Q: The target is a YbaY family lipoprotein from Variovorax: MTGTVAYRERIALDPAAEVVVQLLDVSRMDAPSTVLAEQRFKADGRQPPFAYELKADAARIDPRMRYAVSARISRGEQLLFINDTQYSVLTQGNGTSANLVLVRVTQSPR

The starting antibody Fv, numbered sequentially along each chain, is: VH: QVQLVQSGGEVKKPGASVKVSCKASGYTFTEFGISWVRQAPGQGLEWMGWIDPYSGSTNYEQKFQGRVTMTTDTSTGTAYMELRSLTSDDTAVYYCARVRLFFWGEGKVAIIDVWGQGTTVTVSS VL: DIQLTQSPDSLAVSLGERATINCKSSQSLYYKYLFVSSLAWYQQKPGQPPKLLIYWDKYRHSGVPDRFSGSGSGTDFTLTISSLQAEDVAVYYCQQDYSTPYTFGGGTKVDIK

In silico complex, binder last:
């Protein structure tokens, strides 16, 4: 499971900002998701797109289930970017690659 | 353009049933939940339940359990809510609304982000 | 079930002045995995469906004027309209989306003084 994480804003990230990408079982809307794989790395002066690779055991993928890739970018406990659309993968006619375009979350001023 | 268009208003007698439709467009119907919310005249908003269009799984508020049925037709992108054994207390505007889910970690959060125009149901003798 | 208590039930504010609406949850709405509280604010004008203003306590929905802001902790939340405009006359609802059954506050009617 591979791809990129990007955003449209021309914003340089703090080098200590953290990019986290997760492969999730999202089959049940009324239940918590299950994390199957995760990659976590610092921005470290890099610019989007950020390449990622998620390794999951193919034997654990059930073709009846729904899987998605989600990503966030944060600095400490401040959320900066998140995907606002579901990036479905692996099953239900979806591929093994997802290129995520995240949206900026802007806290209300004052 | 994301849009939820509901069926027209209805007048019903006590003891009858009503079935409200909600036609979704502008998005992948099975990737979002549908909540139903009602509002009695001059009152606040009351969540009735939701349905996952992908699986057909439902979650009803306890007050409506046994009287409500929520269904979808994925071929047309339409959600339905049927409320049975109507009384005058069921006179309200009924809204369908799209639920956006954010899955992260061992959990999820939801946002109701798009609302239908509402369907007025009047229950009178 | 999570109860949401809004206060005040109604308020009147002069044009251009600040309106403040409070919402208290019976339990924490904090979602630690994303560092947000799962509380939304909706605006409803007469004869219209509700419209999303604020999600996750403090993030403005697309197209919402910046005079609307949210703040709070895991249980105590505030919607602020920094400079009330004529078009802001409405009923405002908080709503939790932390767990089912999803619940709404009782509403706060905002009028021009």
């Amino acid at each position: 499971m591979t791809g990129t994480v990007a955003y449209r804003e021309r914003i340089a990230l703090d080098p200590a900002a953290e990019v986290v990408v997760q492969l999730l079982d999202v089959s049940r809307m009324d239940a918590p998701s299950t994390v199957l794989a995760e990659q976590r790395f610092k921005a470290d002066g890099r610019q989007p797109p950020f390449a990622y690779e998620l390794k999951a055991d193919a034997a654990r993928i059930d073709p009846r289930m729904r899987y998605a890739v989600s990503a966030r970018i944060s600095r400490g406990e401040q959320l900066l970017f998140i995907n606002d659309t579901q990036y479905s993968v692996l099953t239900q006619g979806n591929g093994t690659s997802a290129n995520l375009v995240l949206v900026r979350v802007t806290q209300s001023p004052r | 353009q994301v849009q939820l268009v509901q069926s027209g208003g209805e007048v019903k007698k006590p003891g009858a049933s009503v079935k409200v439709s909600c036609k979704a467009s502008g998005y992948t119907f099975t990737e979002f939940g549908i909540s139903w919310v009602r509002q009695a005249p001059g009152q606040g908003l009351e969540w009735m339940g939701w349905i996952d269009p992908y699986s057909g799984s439902t979650n009803y508020e306890q007050k409506f359990q046994g009287r409500v049925t929520m269904t979808t037709d994925t071929s047309t992108g339409t959600a339905y809510m049927e409320l049975r054994s109507l009384t005058s207390d069921d006179t309200a505007v009924y809204y369908c609304a799209r639920v956006r889910l954010f899955f992260w970690g061992e959990g999820k959060v939801a946002i109701i982000d798009v609302w239908g125009q509402g369907t007025t149901v009047t229950v009178s003798s | 079930d999570i109860q949401l208590t809004q206060s005040p039930d109604s308020l009147a504010v002069s044009l251009g002045e600040r309106a403040t609406i409070n919402c208290k949850s019976s339990q924490s709405l904090y979602y630690k995995y994303l560092f947000v509280s799962s509380l939304a604010w909706y605006q409803q004008k007469p004869g219209q469906p509700p419209k999303l203003l604020i999600y996750w306590d403090k993030y403005r929905h697309s197209g919402v004027p910046d005079r609307f802001s949210g703040s709070g902790s895991g249980t105590d939340f505030t919607l602020t309209i920094s400079s009330l405009q004529a078009e802001d006359v409405a009923v405002y609802y908080c709503q939790q989306d932390y767990s089912t059954p999803y619940t709404f506050g009782g509403g706060t009617k905002v009028d021009i003084k």

A: All structures and outcomes here are model predictions, not experimental results.

Q: I'm tempted to drop the first trial, heavy G105R/light F35L. Would I miss a better binder?

A: No, predicted binding declines. Heavy G105, in CDR-H3, hydrogen-bonds through its backbone to target Q22 and S33; arginine loses both bonds and leans on target V35. In CDR-L1, leucine keeps the phenylalanine's contact with target E77 but misses R72. Either change could be responsible.

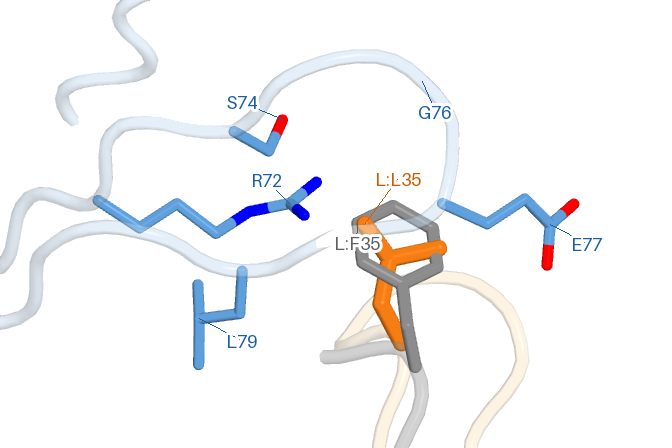
Light F35L near target R72 and E77, with the old side chain gray, the new one orange and target residues blue. The close-ups each come from a single predicted structure, whose polar contacts are dashed; a bond that most other predictions lack is treated as absent in the text.

Q: What happens to binding with heavy G105F/light K58T?

A: It likely goes down. Phenylalanine also trades glycine's hydrogen bonds for target V35, and neighboring heavy W104 slips off target V20, Q22 and S70. In CDR-L2, threonine loses the lysine's contact with target Q107. Neither mutation is isolated, but both trials suggest heavy 105 has little room for bulk.

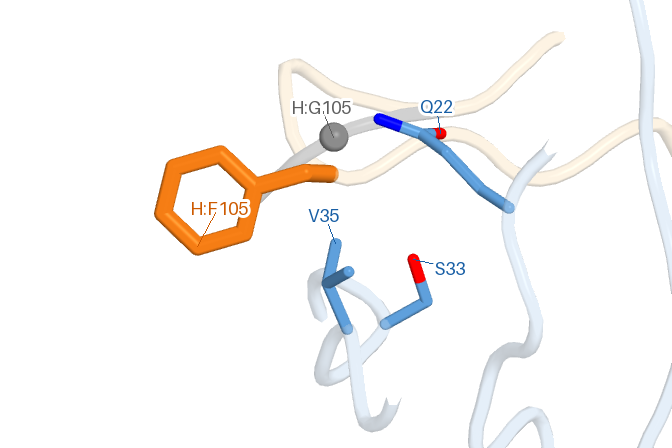
Heavy G105F beside target Q22, S33 and V35.

Q: Say whether heavy Y54W/E106P raises binding.

A: It does in the model, and this becomes the parent. In CDR-H2, tryptophan still lies against target R66 and Q92, though without tyrosine's hydrogen bond to Q92. Heavy E106 only grazed the target, whereas proline makes a backbone-to-backbone hydrogen bond with target S33. A broader ring or a stiffer CDR-H3 could explain the gain.

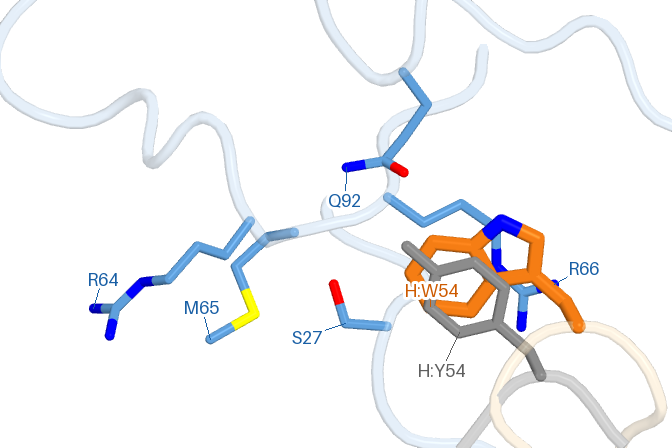
Heavy Y54W among target S27, R66 and Q92.

Q: Claim: heavy D52G and the parent bind about equally. True or false?

A: True, as predicted, so the parent stays. This CDR-H2 aspartate touches target M29 and forms a salt bridge with target R66, while glycine makes no lasting contact. Heavy R100 regains a hydrogen bond to target D84, which may compensate, but the salt bridge appears dispensable.

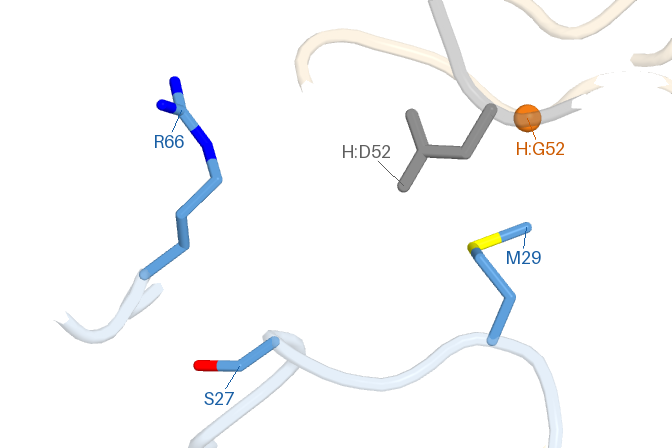
Heavy D52G near target S27, M29 and R66.

Q: I'm worried heavy K108R might wreck binding. Should I be?

A: No, it is predicted to enhance binding and is carried forward. Both side chains at this CDR-H3 position rest on target M29 and hydrogen-bond to its backbone. The additions come elsewhere: heavy W54 reaches target S27, and heavy F103 reaches M29. Arginine's broad, flat tip may help settle that target loop against the antibody.

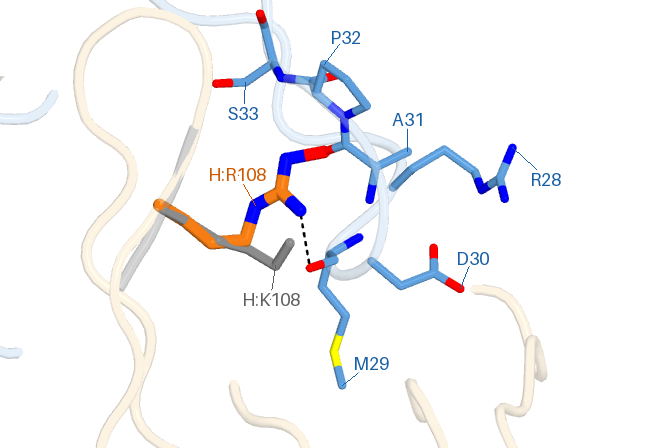
Heavy K108R beside target R28 through S33.

Q: Would skipping heavy E31L/G107T mean missing a better binder?

A: No, predicted binding falls sharply. Heavy E31, in CDR-H1, touches target Q86 and hydrogen-bonds to S88; leucine cannot make that bond and hardly meets either. In CDR-H3, threonine loses glycine's backbone hydrogen bond to target S33, perhaps because a branched residue distorts the loop. The two effects can't be separated.

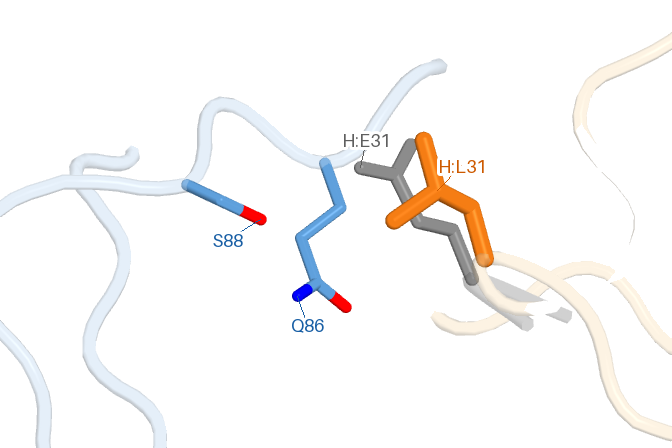
Heavy E31L near target Q86 and S88.

Q: What does heavy P106V do to binding?

A: It likely drops a long way. Valine keeps the backbone hydrogen bond to target S33, so that bond doesn't explain proline's advantage. Nearby, heavy F102 shifts from target S70 and N83 to D84, and heavy F103 leaves target M29. Proline's ring probably holds CDR-H3 in a shape that seats these aromatics.

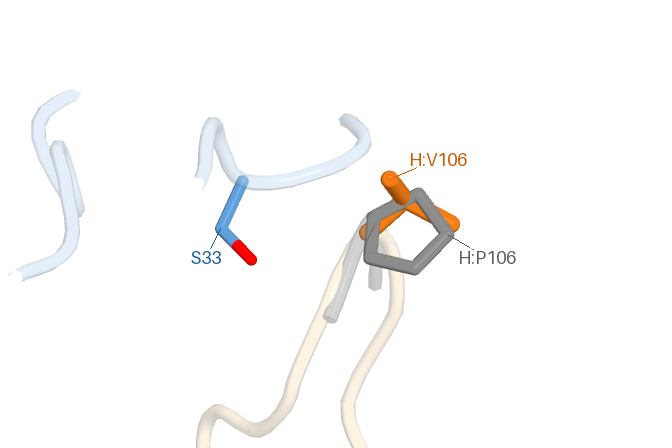
Heavy P106V next to target S33.

Q: Does heavy P106I/light Y59H raise binding?

A: It doesn't; the prediction is far lower. Isoleucine repeats valine's pattern, keeping the bond to target S33 while heavy F102 and F103 lose target S70 and M29. Light Y59, in CDR-L2, spans target L79, V105, T106 and Q107 and hydrogen-bonds to the L79 backbone; the smaller histidine retains only V105. Losing proline may suffice, so histidine's share is uncertain.

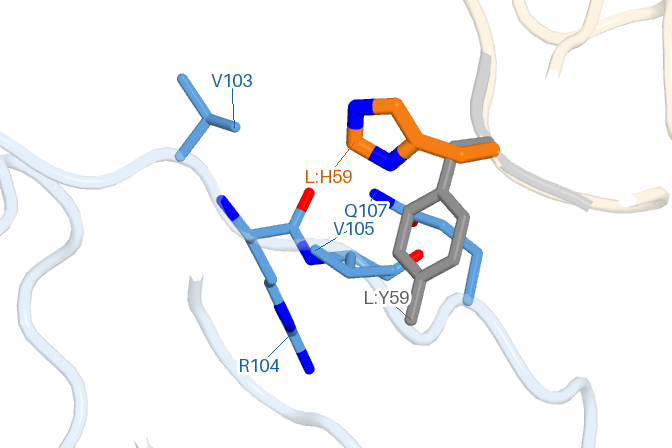
Light Y59H near target V105 and Q107, with the old binder laid onto the new pose.

Q: True or false: heavy W104F/R108T binds about as well as the parent.

A: True in the model, and neither mutation is adopted. Phenylalanine covers most of tryptophan's CDR-H3 site, keeping target V20, Q22, A71 and R72 but losing S70. The short threonine gives up arginine's hydrogen bond and close contact with target M29. Both mutations may be harmless, or a gain may mask a loss.

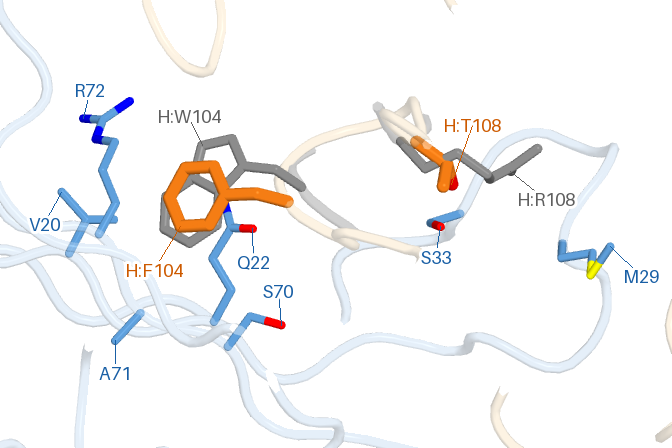
Heavy W104F/R108T with target V20, Q22, M29 and R72.

Q: Should I worry that heavy W104F/light F35Y might wreck binding?

A: No, predicted binding improves, making this the new parent. Heavy F104 sits as in the previous trial. Light F35 had been touching only target E77, while tyrosine reaches R72, S74 and E77, a polar patch that plausibly suits its hydroxyl. This trial also retains heavy R108, so tyrosine can't take sole credit.

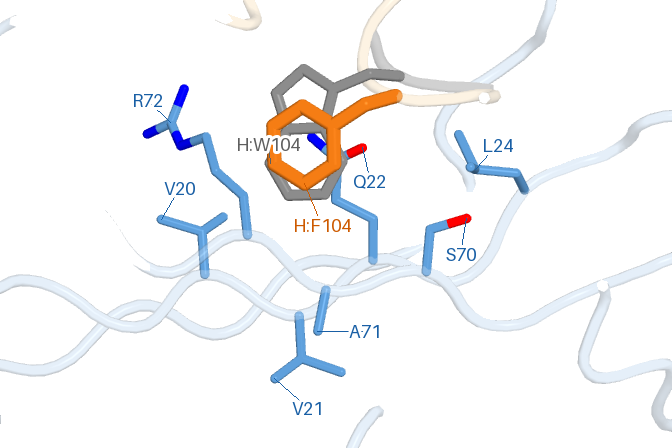
Heavy W104F among target V20, Q22, S70, A71 and R72.

Q: I'm tempted to drop light K58S/R60L. Would I lose a better binder?

A: No, it is expected to bind about the same. Serine keeps the lysine's backbone hydrogen bonds with target S108 and swaps contact with Q107 for a hydrogen bond. Light R60 only skimmed the target, while leucine settles against S108. This stretch of CDR-L2 seems to rely more on backbone than on positive charge.

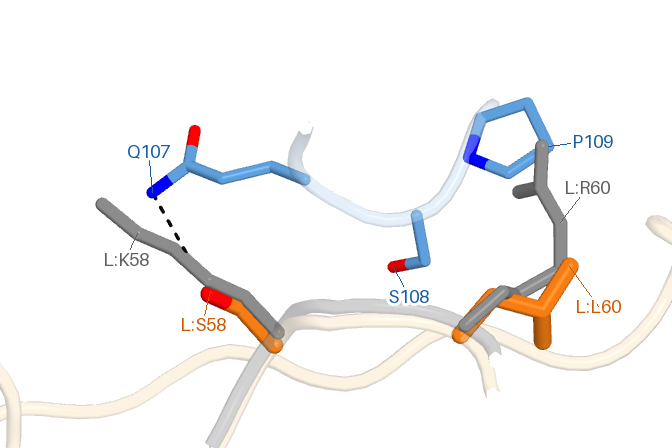
Light K58S/R60L beside target Q107, S108 and P109.

Q: What happens to binding in the heavy E31D variant?

A: It likely stays put, and the parent keeps glutamate. Aspartate has the same charge and still touches target Q86, so the extra length seems unnecessary.

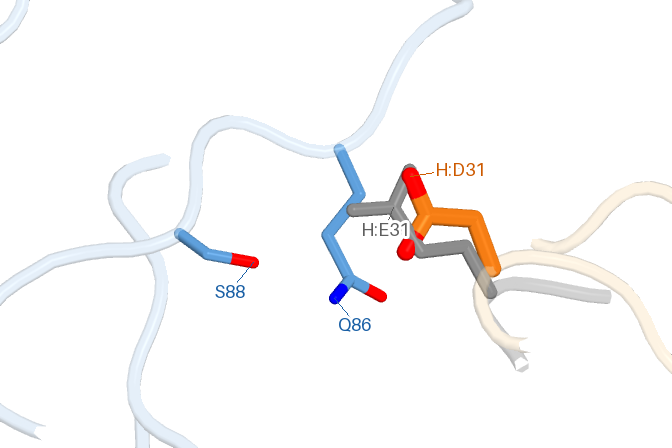
Heavy E31D near target Q86 and S88.

Q: Say whether heavy G107L/light Y33E raises binding.

A: It doesn't; modelled binding is much weaker. Leucine, like glycine in this parent, only brushes target S33. In CDR-L1, glutamate loses the tyrosine's backbone hydrogen bond to target R72 and forms no steady contact, despite their opposite charges. Heavy F104 also leaves target V20, Q22 and A71. Both replacements of heavy G107 accompany large losses, hinting that the loop needs glycine, though neither comes alone.

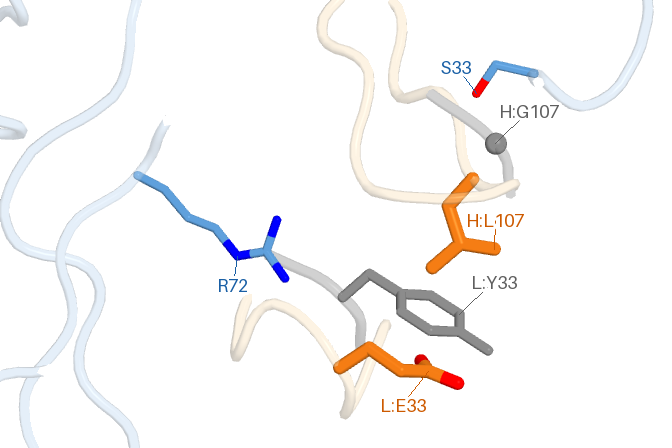
Light Y33E/heavy G107L with target R72 and S33.

Q: Claim: heavy R100N/light K58S binds about like the parent. True or false?

A: False; it is predicted to bind worse. Serine repeats its hydrogen bonds to target Q107 and S108, and was tolerated alongside light R60L, so suspicion falls on the CDR-H3 asparagine. Yet it keeps arginine's hydrogen bond to the target D84 backbone, so the contacts don't explain the decline. Losing a positive charge near that aspartate might.

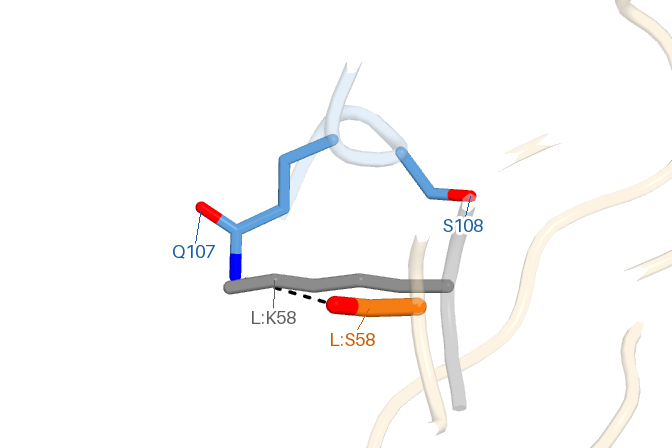
Light K58S beside target Q107 and S108.

Q: I'm worried about heavy E31D/light Y35K. Should I be?

A: Yes, binding is predicted to worsen. Aspartate now only grazes target Q86, but it was neutral alone, which points to the lysine. That residue gains a salt bridge with target E77 and a hydrogen bond to the G76 backbone, yet puts a positive charge beside R72, where tyrosine's ring lay. Repulsion and lost packing probably outweigh the new bonds.

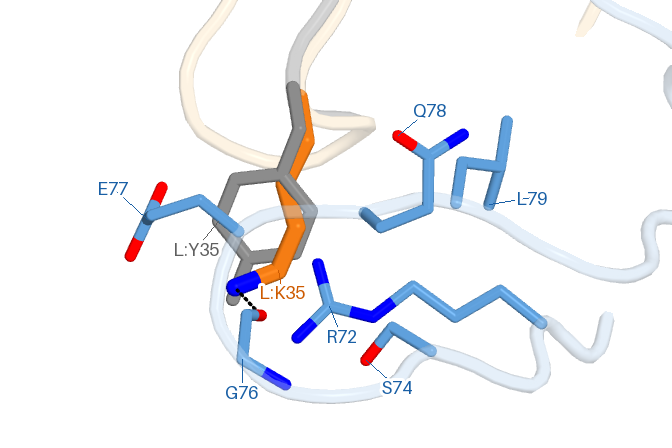
Light Y35K among target R72, S74, G76 and E77.

Q: Which design is best overall?

A: The one carrying heavy Y54W/W104F/E106P/K108R and light F35Y, which is predicted to bind far better than the start, with a confidently modelled interface: VH: QVQLVQSGGEVKKPGASVKVSCKASGYTFTEFGISWVRQAPGQGLEWMGWIDPWSGSTNYEQKFQGRVTMTTDTSTGTAYMELRSLTSDDTAVYYCARVRLFFFGPGRVAIIDVWGQGTTVTVSS VL: DIQLTQSPDSLAVSLGERATINCKSSQSLYYKYLYVSSLAWYQQKPGQPPKLLIYWDKYRHSGVPDRFSGSGSGTDFTLTISSLQAEDVAVYYCQQDYSTPYTFGGGTKVDIK

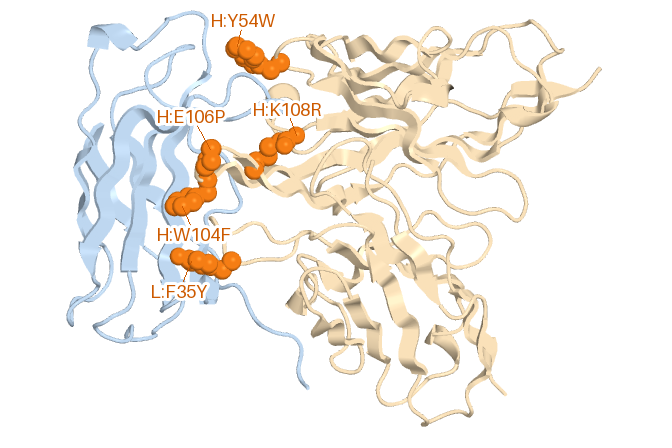
The final complex, with the target pale blue, the binder pale orange and side chains that differ from the start as orange spheres.

Q: What does this target want from a binder?

A: The predictions favor an aromatic, tightly shaped CDR-H3. Heavy F102 and F103 cover target I82, D84, V26 and M29, and heavy 104, as phenylalanine or tryptophan, covers target V20, Q22, A71 and R72. Proline at heavy 106 and arginine at heavy 108 have the clearest support, each from a single mutation. Glycine at heavy 105 and 107 and arginine at heavy 100 look worth keeping, on evidence from paired mutations.

Around that loop, the favored designs place rings on the target: heavy W54 against R66 and Q92, light Y35 against R72, S74 and E77, and light Y59 against V105 through Q107. Light Y33 adds a backbone bond to target R72. Heavy 31 accepts either acidic residue, and heavy 52 and light 58 and 60 appear tolerant.

The predictions argue against bulk at the CDR-H3 glycines, branched replacements for its proline, and positive charge beside target R72. Salt bridges are a poor guide here: removing one leaves predicted binding unchanged, and adding another accompanies a decline.